The target is a carboxypeptidase regulatory-like domain-containing protein from Stenotrophomonas.

Target sequence: MAALVLWLAAGIASAAQVRGRVDFYGPSGVFPMVNAQVMLCAAPGACPAATVTGADGMYYLQIPPGNYLLVINGMTKQQLQVPNVPLFDVPPLPGNR

Starting antibody Fv, numbered sequentially along each chain: VH: QVQLVQSGAEVKKPGASVKVSCKASGYTFDDANMHWVRQAPGQGLEWIGKILVLVGFTHFNQKFEDRATLTVDRSTSTVYMELSSLRSEDTAVYYCAKEGDQGMDYWGQGTTVTVSS VL: DIQMTQSPSSLSASVGDRVTITCRTSGNIYENLAWYQQKPGKAPKLLIYNADDLEDAVPSRFSGSGSGTDYTLTISSLQPEDFATYYCQHDSAKSTTFGGGTKVEIK

All structures and binding effects described here are computed, not measured.

## Light Y30K

The first candidate carries light Y30K in CDR-L1, and predicted binding is reduced relative to the starting design, our initial template. The tyrosine rests against target F31, while the lysine reaches both F31 and F24. Touching more residues is not necessarily better: a flexible, charged side chain may be a poorer partner for these aromatic rings than another ring is. The template keeps its tyrosine.

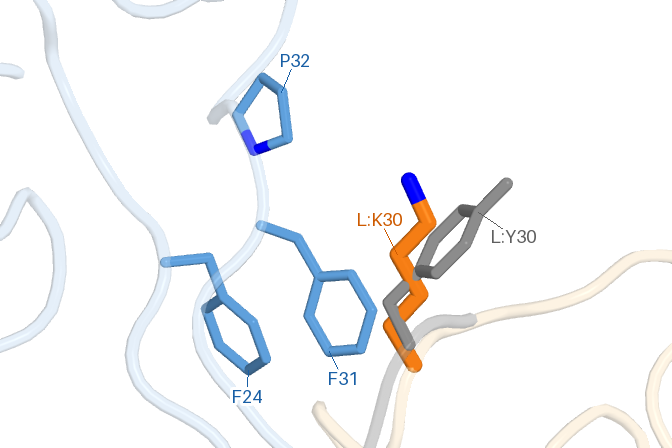
Light Y30K near target F24, F31 and P32, with the old side chain in gray, the new one in orange and target residues in blue. Only one of the repeated predictions is pictured each time, with dashes for its possible hydrogen bonds; the text goes by what most predictions agree on, which may be fewer bonds.

## Heavy V55N

Heavy V55N, in CDR-H2, sharply reduces predicted binding. The valine sits against target M39 and C47, both sulfur-containing and largely nonpolar, whereas the asparagine candidate cannot be placed with confidence. A slightly larger side chain that needs hydrogen-bond partners plausibly suits this patch badly, and the mutation is dropped.

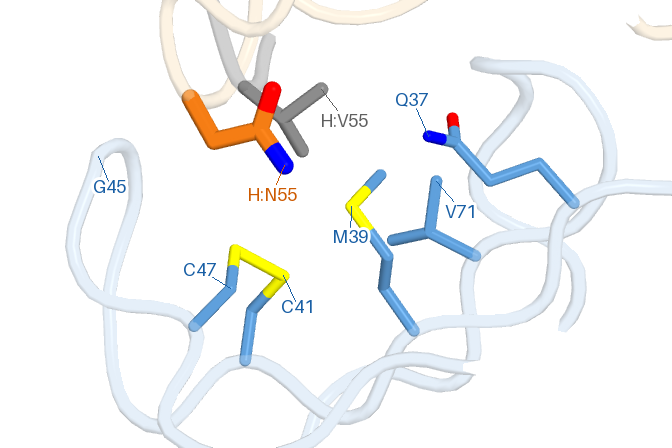
Heavy V55N with nearby target residues, including M39, C47 and V71.

## Light N32Y

With light N32Y in CDR-L1, predicted binding is reduced, so the template stays as it is. The asparagine contacts target F24. Tyrosine might seem a natural partner for that ring, but the candidate has no reliable pose, and the contacts do not explain the loss.

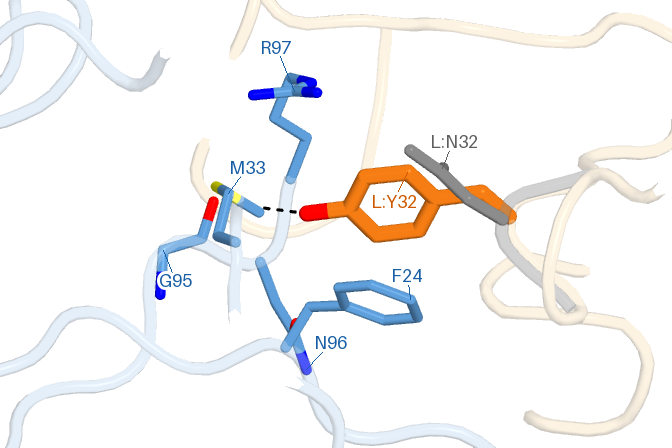
Light N32Y beside target F24, M33 and the G95 to R97 stretch.

## Heavy L52Y

Heavy L52Y puts an aromatic ring into CDR-H2, and predicted binding is greatly reduced. The template's leucine lies against target N73 and G74. Glycine has no side chain, so this is a close approach to the target's backbone, where a long, rigid tyrosine may not fit. How the mutant would sit is uncertain, and leucine stays.

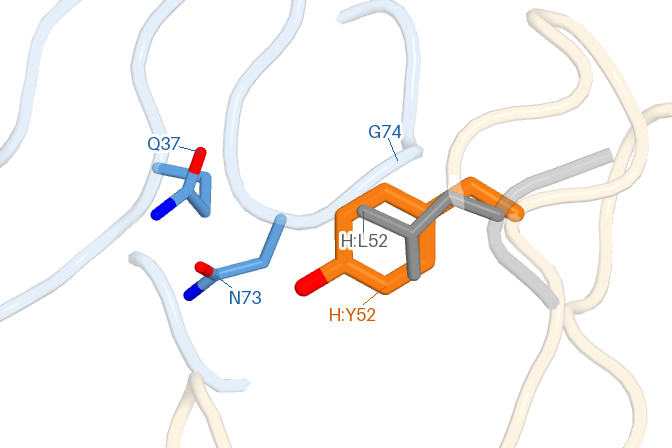
Heavy L52Y with target Q37, N73 and G74.

## Heavy L54T

Also in CDR-H2, heavy L54T brings a large reduction in predicted binding. The leucine nestles against target P44 and V71, and its backbone hydrogen-bonds to the backbone of target G45. Threonine could make that bond in principle, but it is shorter and more polar, so lost hydrophobic contact is a likely cause. The candidate yields no dependable structure and is set aside.

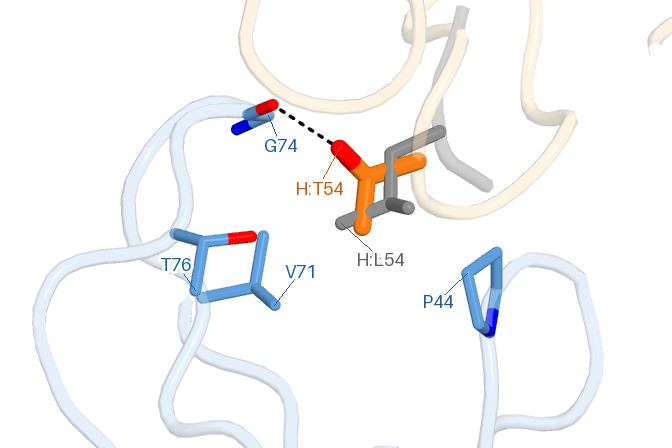
Heavy L54T among target P44, V71, G74 and T76.

## Heavy L54S

Heavy L54S strongly reduces predicted binding, and the template is retained. Serine has even less nonpolar surface than threonine to offer target P44 and V71. Its placement is unresolved, but the two results suggest that this position needs its hydrophobic side chain as well as its backbone hydrogen bond.

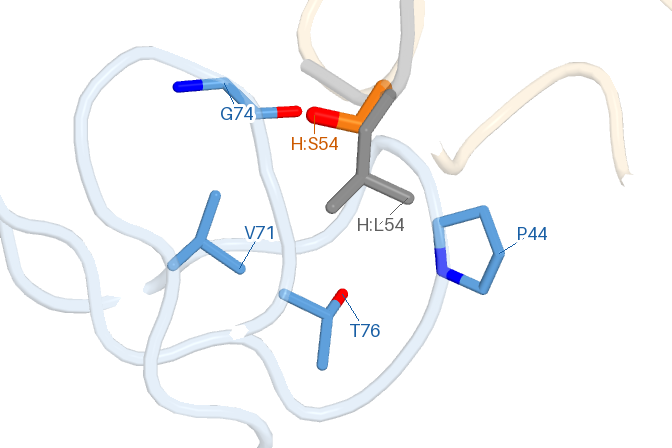
Heavy L54S laid onto the template's pose, with target P44, V71, G74 and T76.

## Heavy D31V

For heavy D31V in CDR-H1, predicted binding is greatly reduced. The aspartate only grazes target M75, and the valine candidate has no trustworthy pose, so direct contacts do not account for a loss this large. The aspartate stays, a reminder that a residue at the edge of an interface is not always free to change.

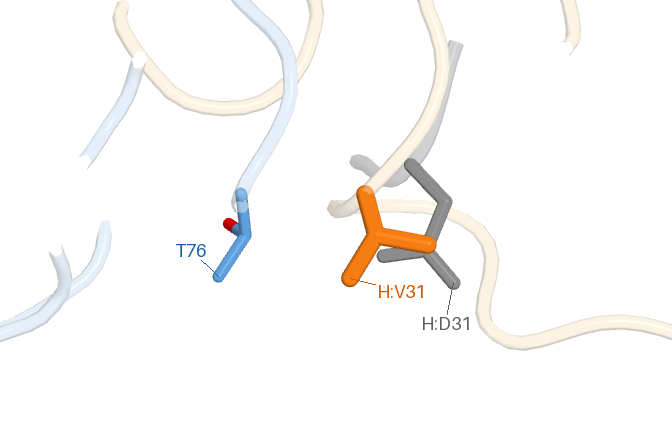
Heavy D31V next to target T76.

## Light E31K

Light E31K reverses a charge in CDR-L1 and sharply reduces predicted binding. The glutamate lies along target P27 and S28, hydrogen-bonding to both the backbone and the side chain of the serine. A carboxylate accepts hydrogen bonds, while the charged amine of lysine can only donate them. The mutant's geometry is uncertain, but it probably cannot hold this loop in the same way, and it is not kept.

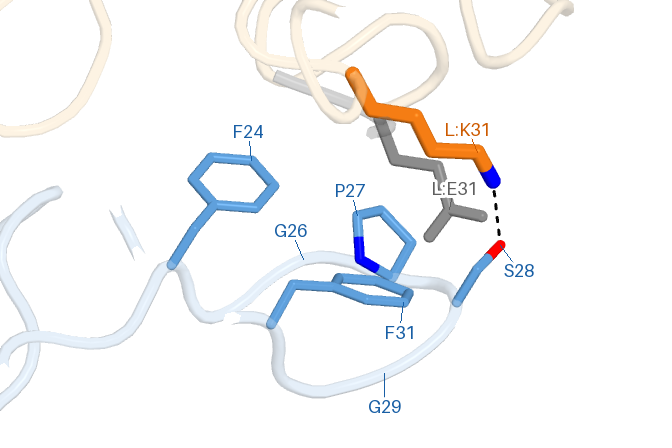
Light E31K with target F24, F31 and the G26 to G29 segment.

## Heavy L52I

Heavy L52I swaps leucine for its isomer, and predicted binding is strongly reduced. Size and hydrophobicity hardly change, but the branch point moves next to the backbone. Although no reliable pose is available, this suggests that the fit against target N73 and G74 depends on leucine's particular shape. The template keeps it.

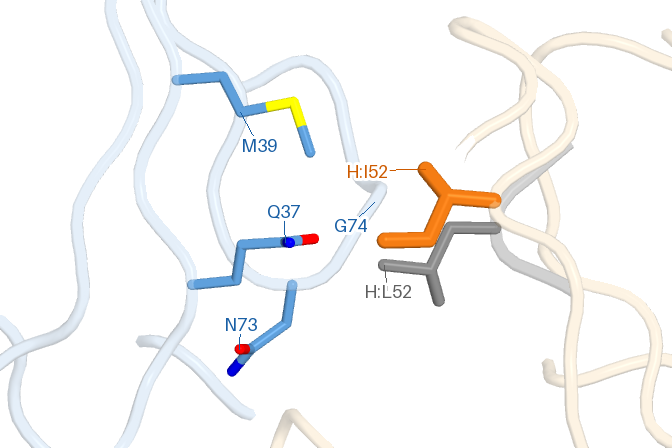
Heavy L52I near target Q37, M39, N73 and G74.

## Light A51I

Light A51I, in CDR-L2, leaves predicted binding essentially unchanged. Alanine only brushes target P27, and isoleucine makes fuller contact with it. Elsewhere, light E31 picks up target G26 and light A93 meets target A36. These added contacts bring no clear net benefit, so the mutation is not carried forward.

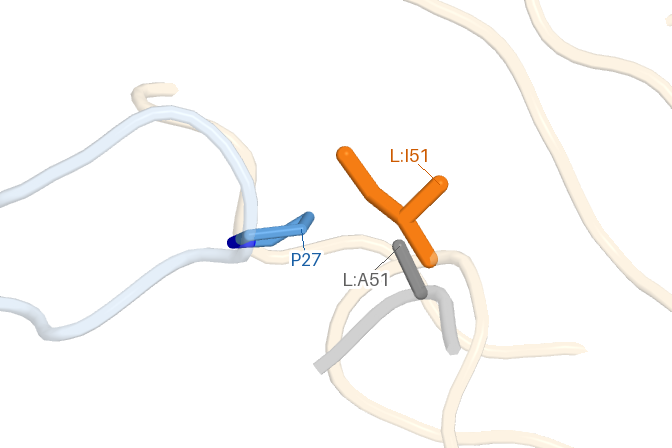
Light A51I beside target P27.

## Heavy V55I

Heavy V55I adds a single carbon, and predicted binding is greatly reduced. Isoleucine preserves the nonpolar character that valine presents to target M39 and C47, yet the candidate cannot be positioned reliably. Since asparagine also fares badly here, limited room is a more economical explanation than polarity alone. The mutation is discarded.

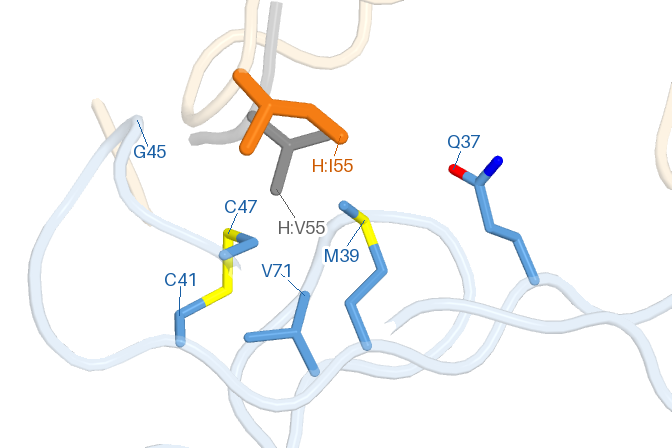
Heavy V55I overlaid on the template's pose, with target residues including M39 and C47.

## Heavy N33G

Removing a CDR-H1 side chain with heavy N33G reduces predicted binding by a wide margin. The asparagine hydrogen-bonds to the backbone of target N73. Glycine has no amide side chain to offer and may also loosen the loop, although the mutant's pose is too uncertain to separate these effects. Asparagine remains.

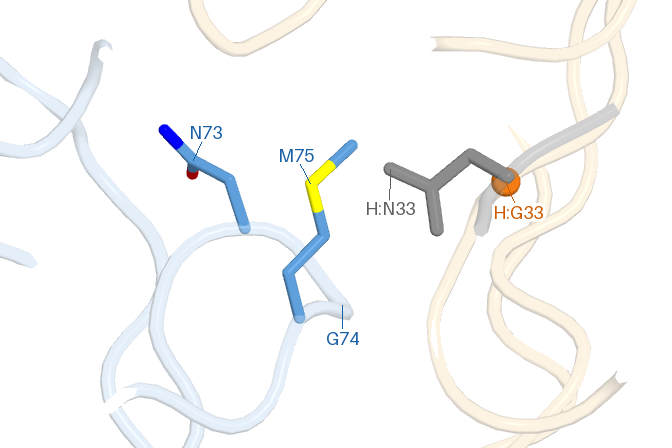
Heavy N33G laid onto the template's pose, with target N73, G74 and M75.

## Heavy V55A

Heavy V55A trims the side chain to a methyl group, and predicted binding is improved. Alanine still touches target M39 but gives up C47. New contacts appear elsewhere, between heavy R74 and target P44 and between light A93 and target A36.

A smaller residue may let the antibody settle more comfortably against the target, which would also fit the losses with the larger asparagine and isoleucine. This candidate becomes the template.

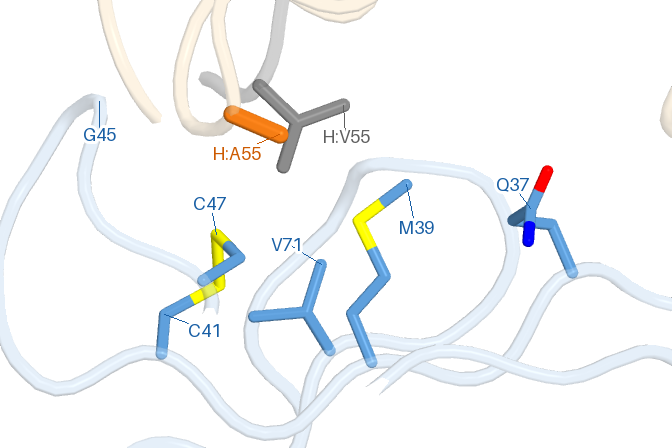
Heavy V55A with surrounding target residues, including Q37, M39 and C47.

## Heavy N33H

On the new template, heavy N33H sharply reduces predicted binding. Here the asparagine contacts target G74 as well as bonding to the backbone of N73. Histidine can form hydrogen bonds too, but its ring is bulkier and places its polar atoms differently. The mutant has no dependable pose and is dropped. Together with glycine, it suggests that asparagine's specific geometry matters.

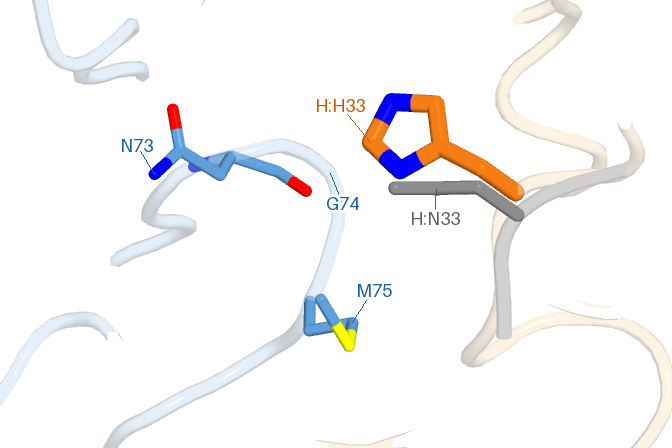
Heavy N33H superimposed on the template's pose, beside target N73, G74 and M75.

## Heavy L54H

With heavy L54H, predicted binding is greatly reduced, and leucine is retained. Histidine is closer to leucine in bulk than threonine or serine is, but it is flat and polar. Its position cannot be established, though all three replacements point to a preference for nonpolar contact with target P44 and V71.

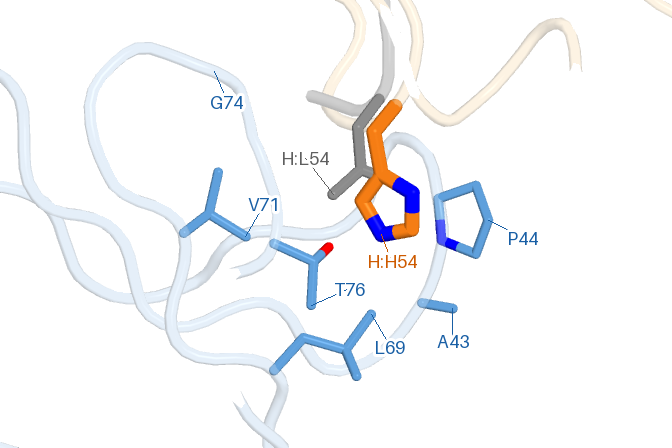
Heavy L54H laid onto the template's pose, with target residues including P44, L69 and V71.

## Heavy L52W

Heavy L52W produces a large reduction in predicted binding. In this template the leucine rests on target G74, and the tryptophan candidate finds no convincing arrangement. With two aromatic residues and an isomer all faring poorly, the site appears to select for shape more than for general hydrophobicity. Leucine stays.

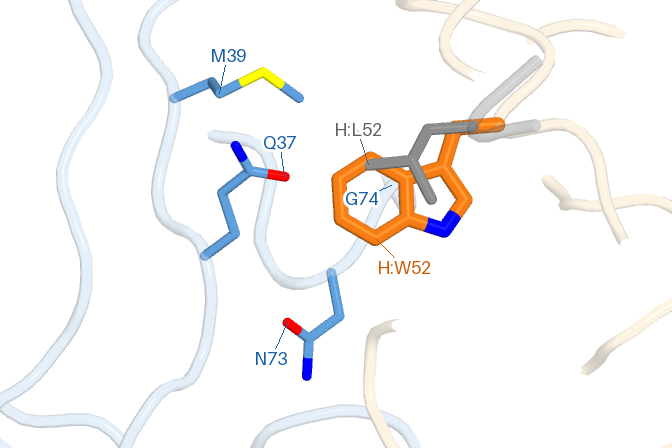
Heavy L52W with target Q37, M39, N73 and G74.

## Heavy F57Q

After heavy F57Q in CDR-H2, predicted binding is about the same. Phenylalanine leans on target M39, whereas glutamine loses that contact and hydrogen-bonds to target Q37. One interaction seems to compensate for the other at a spot with both polar and nonpolar neighbors. The template keeps phenylalanine.

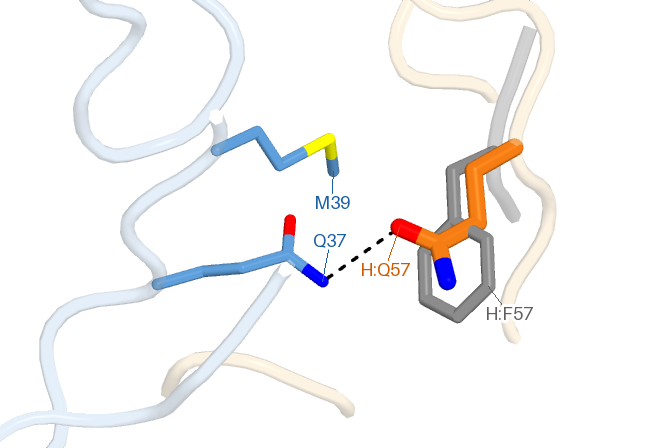
Heavy F57Q beside target Q37 and M39.

## Light N32W

Light N32W puts an indole ring into CDR-L1 and improves predicted binding. Tryptophan keeps the contact with target F24 and extends to M33, two hydrophobic partners well suited to its broad face. Other residues gain too: heavy H59 hydrogen-bonds to target Q37, light Y30 reaches target V34, and light A93 forms a backbone-to-backbone hydrogen bond with target N35.

Tyrosine at this position reduces predicted binding, so aromatic character alone is unlikely to be the reason. The indole's shape may fit better, though the tyrosine candidate also lacks heavy V55A, making the comparison imperfect. The tryptophan is kept.

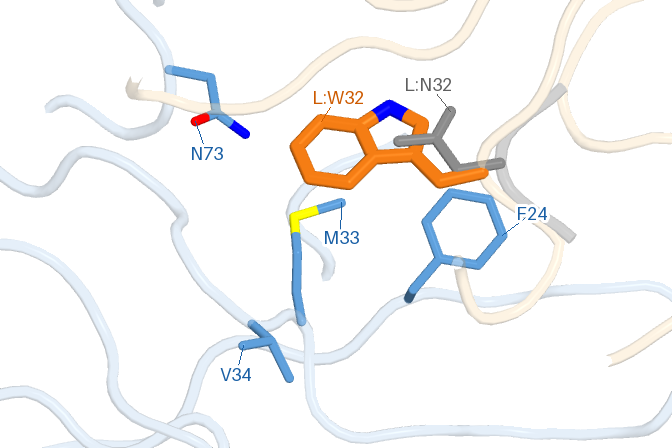
Light N32W with target F24, M33, V34 and N73.

## What this target wants

The best design overall is heavy V55A/light N32W. Its predicted binding is greatly improved over the start, and its interface is modelled with moderate confidence.

Final sequence: VH: QVQLVQSGAEVKKPGASVKVSCKASGYTFDDANMHWVRQAPGQGLEWIGKILVLAGFTHFNQKFEDRATLTVDRSTSTVYMELSSLRSEDTAVYYCAKEGDQGMDYWGQGTTVTVSS VL: DIQMTQSPSSLSASVGDRVTITCRTSGNIYEWLAWYQQKPGKAPKLLIYNADDLEDAVPSRFSGSGSGTDYTLTISSLQPEDFATYYCQHDSAKSTTFGGGTKVEIK

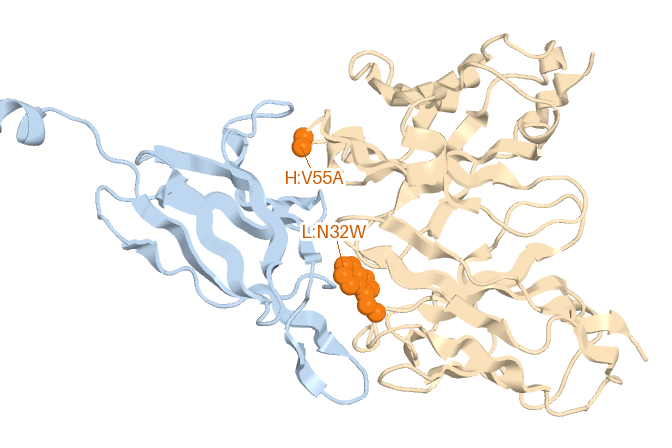
The whole final complex, with the target in pale blue, the antibody in pale orange and the heavy V55A/light N32W side chains as orange spheres.

On the heavy chain, the predictions favor a precise fit: leucine at 52 against target G74, leucine at 54 against target P44 and V71, and a small alanine at 55 beside target M39. Asparagine is preferred at heavy 33, where it bonds to the backbone of target N73. Heavy 57 is more forgiving, accepting phenylalanine or glutamine.

On the light chain, they favor tyrosine at 30 and tryptophan at 32 to cover the hydrophobic target residues F24, F31, M33 and V34, with glutamate at light 31 hydrogen-bonding to target S28. The final model also has a salt bridge from heavy D101 to target K77, and hydrogen bonds from heavy H59, light N50 and light A93 to target Q37, N96 and N35, respectively, though no mutation tests these positions.

The predictions argue against polar replacements at heavy 54, aromatics or isoleucine at heavy 52, side chains larger than valine at heavy 55, valine at heavy 31, and lysine at light 30 or 31. Extra bulk at light 51 earns nothing. Overall, they favor preserving the hydrogen bonds to the target's loops while matching size to each site, with less side chain beside target M39 and a broad indole against F24 and M33.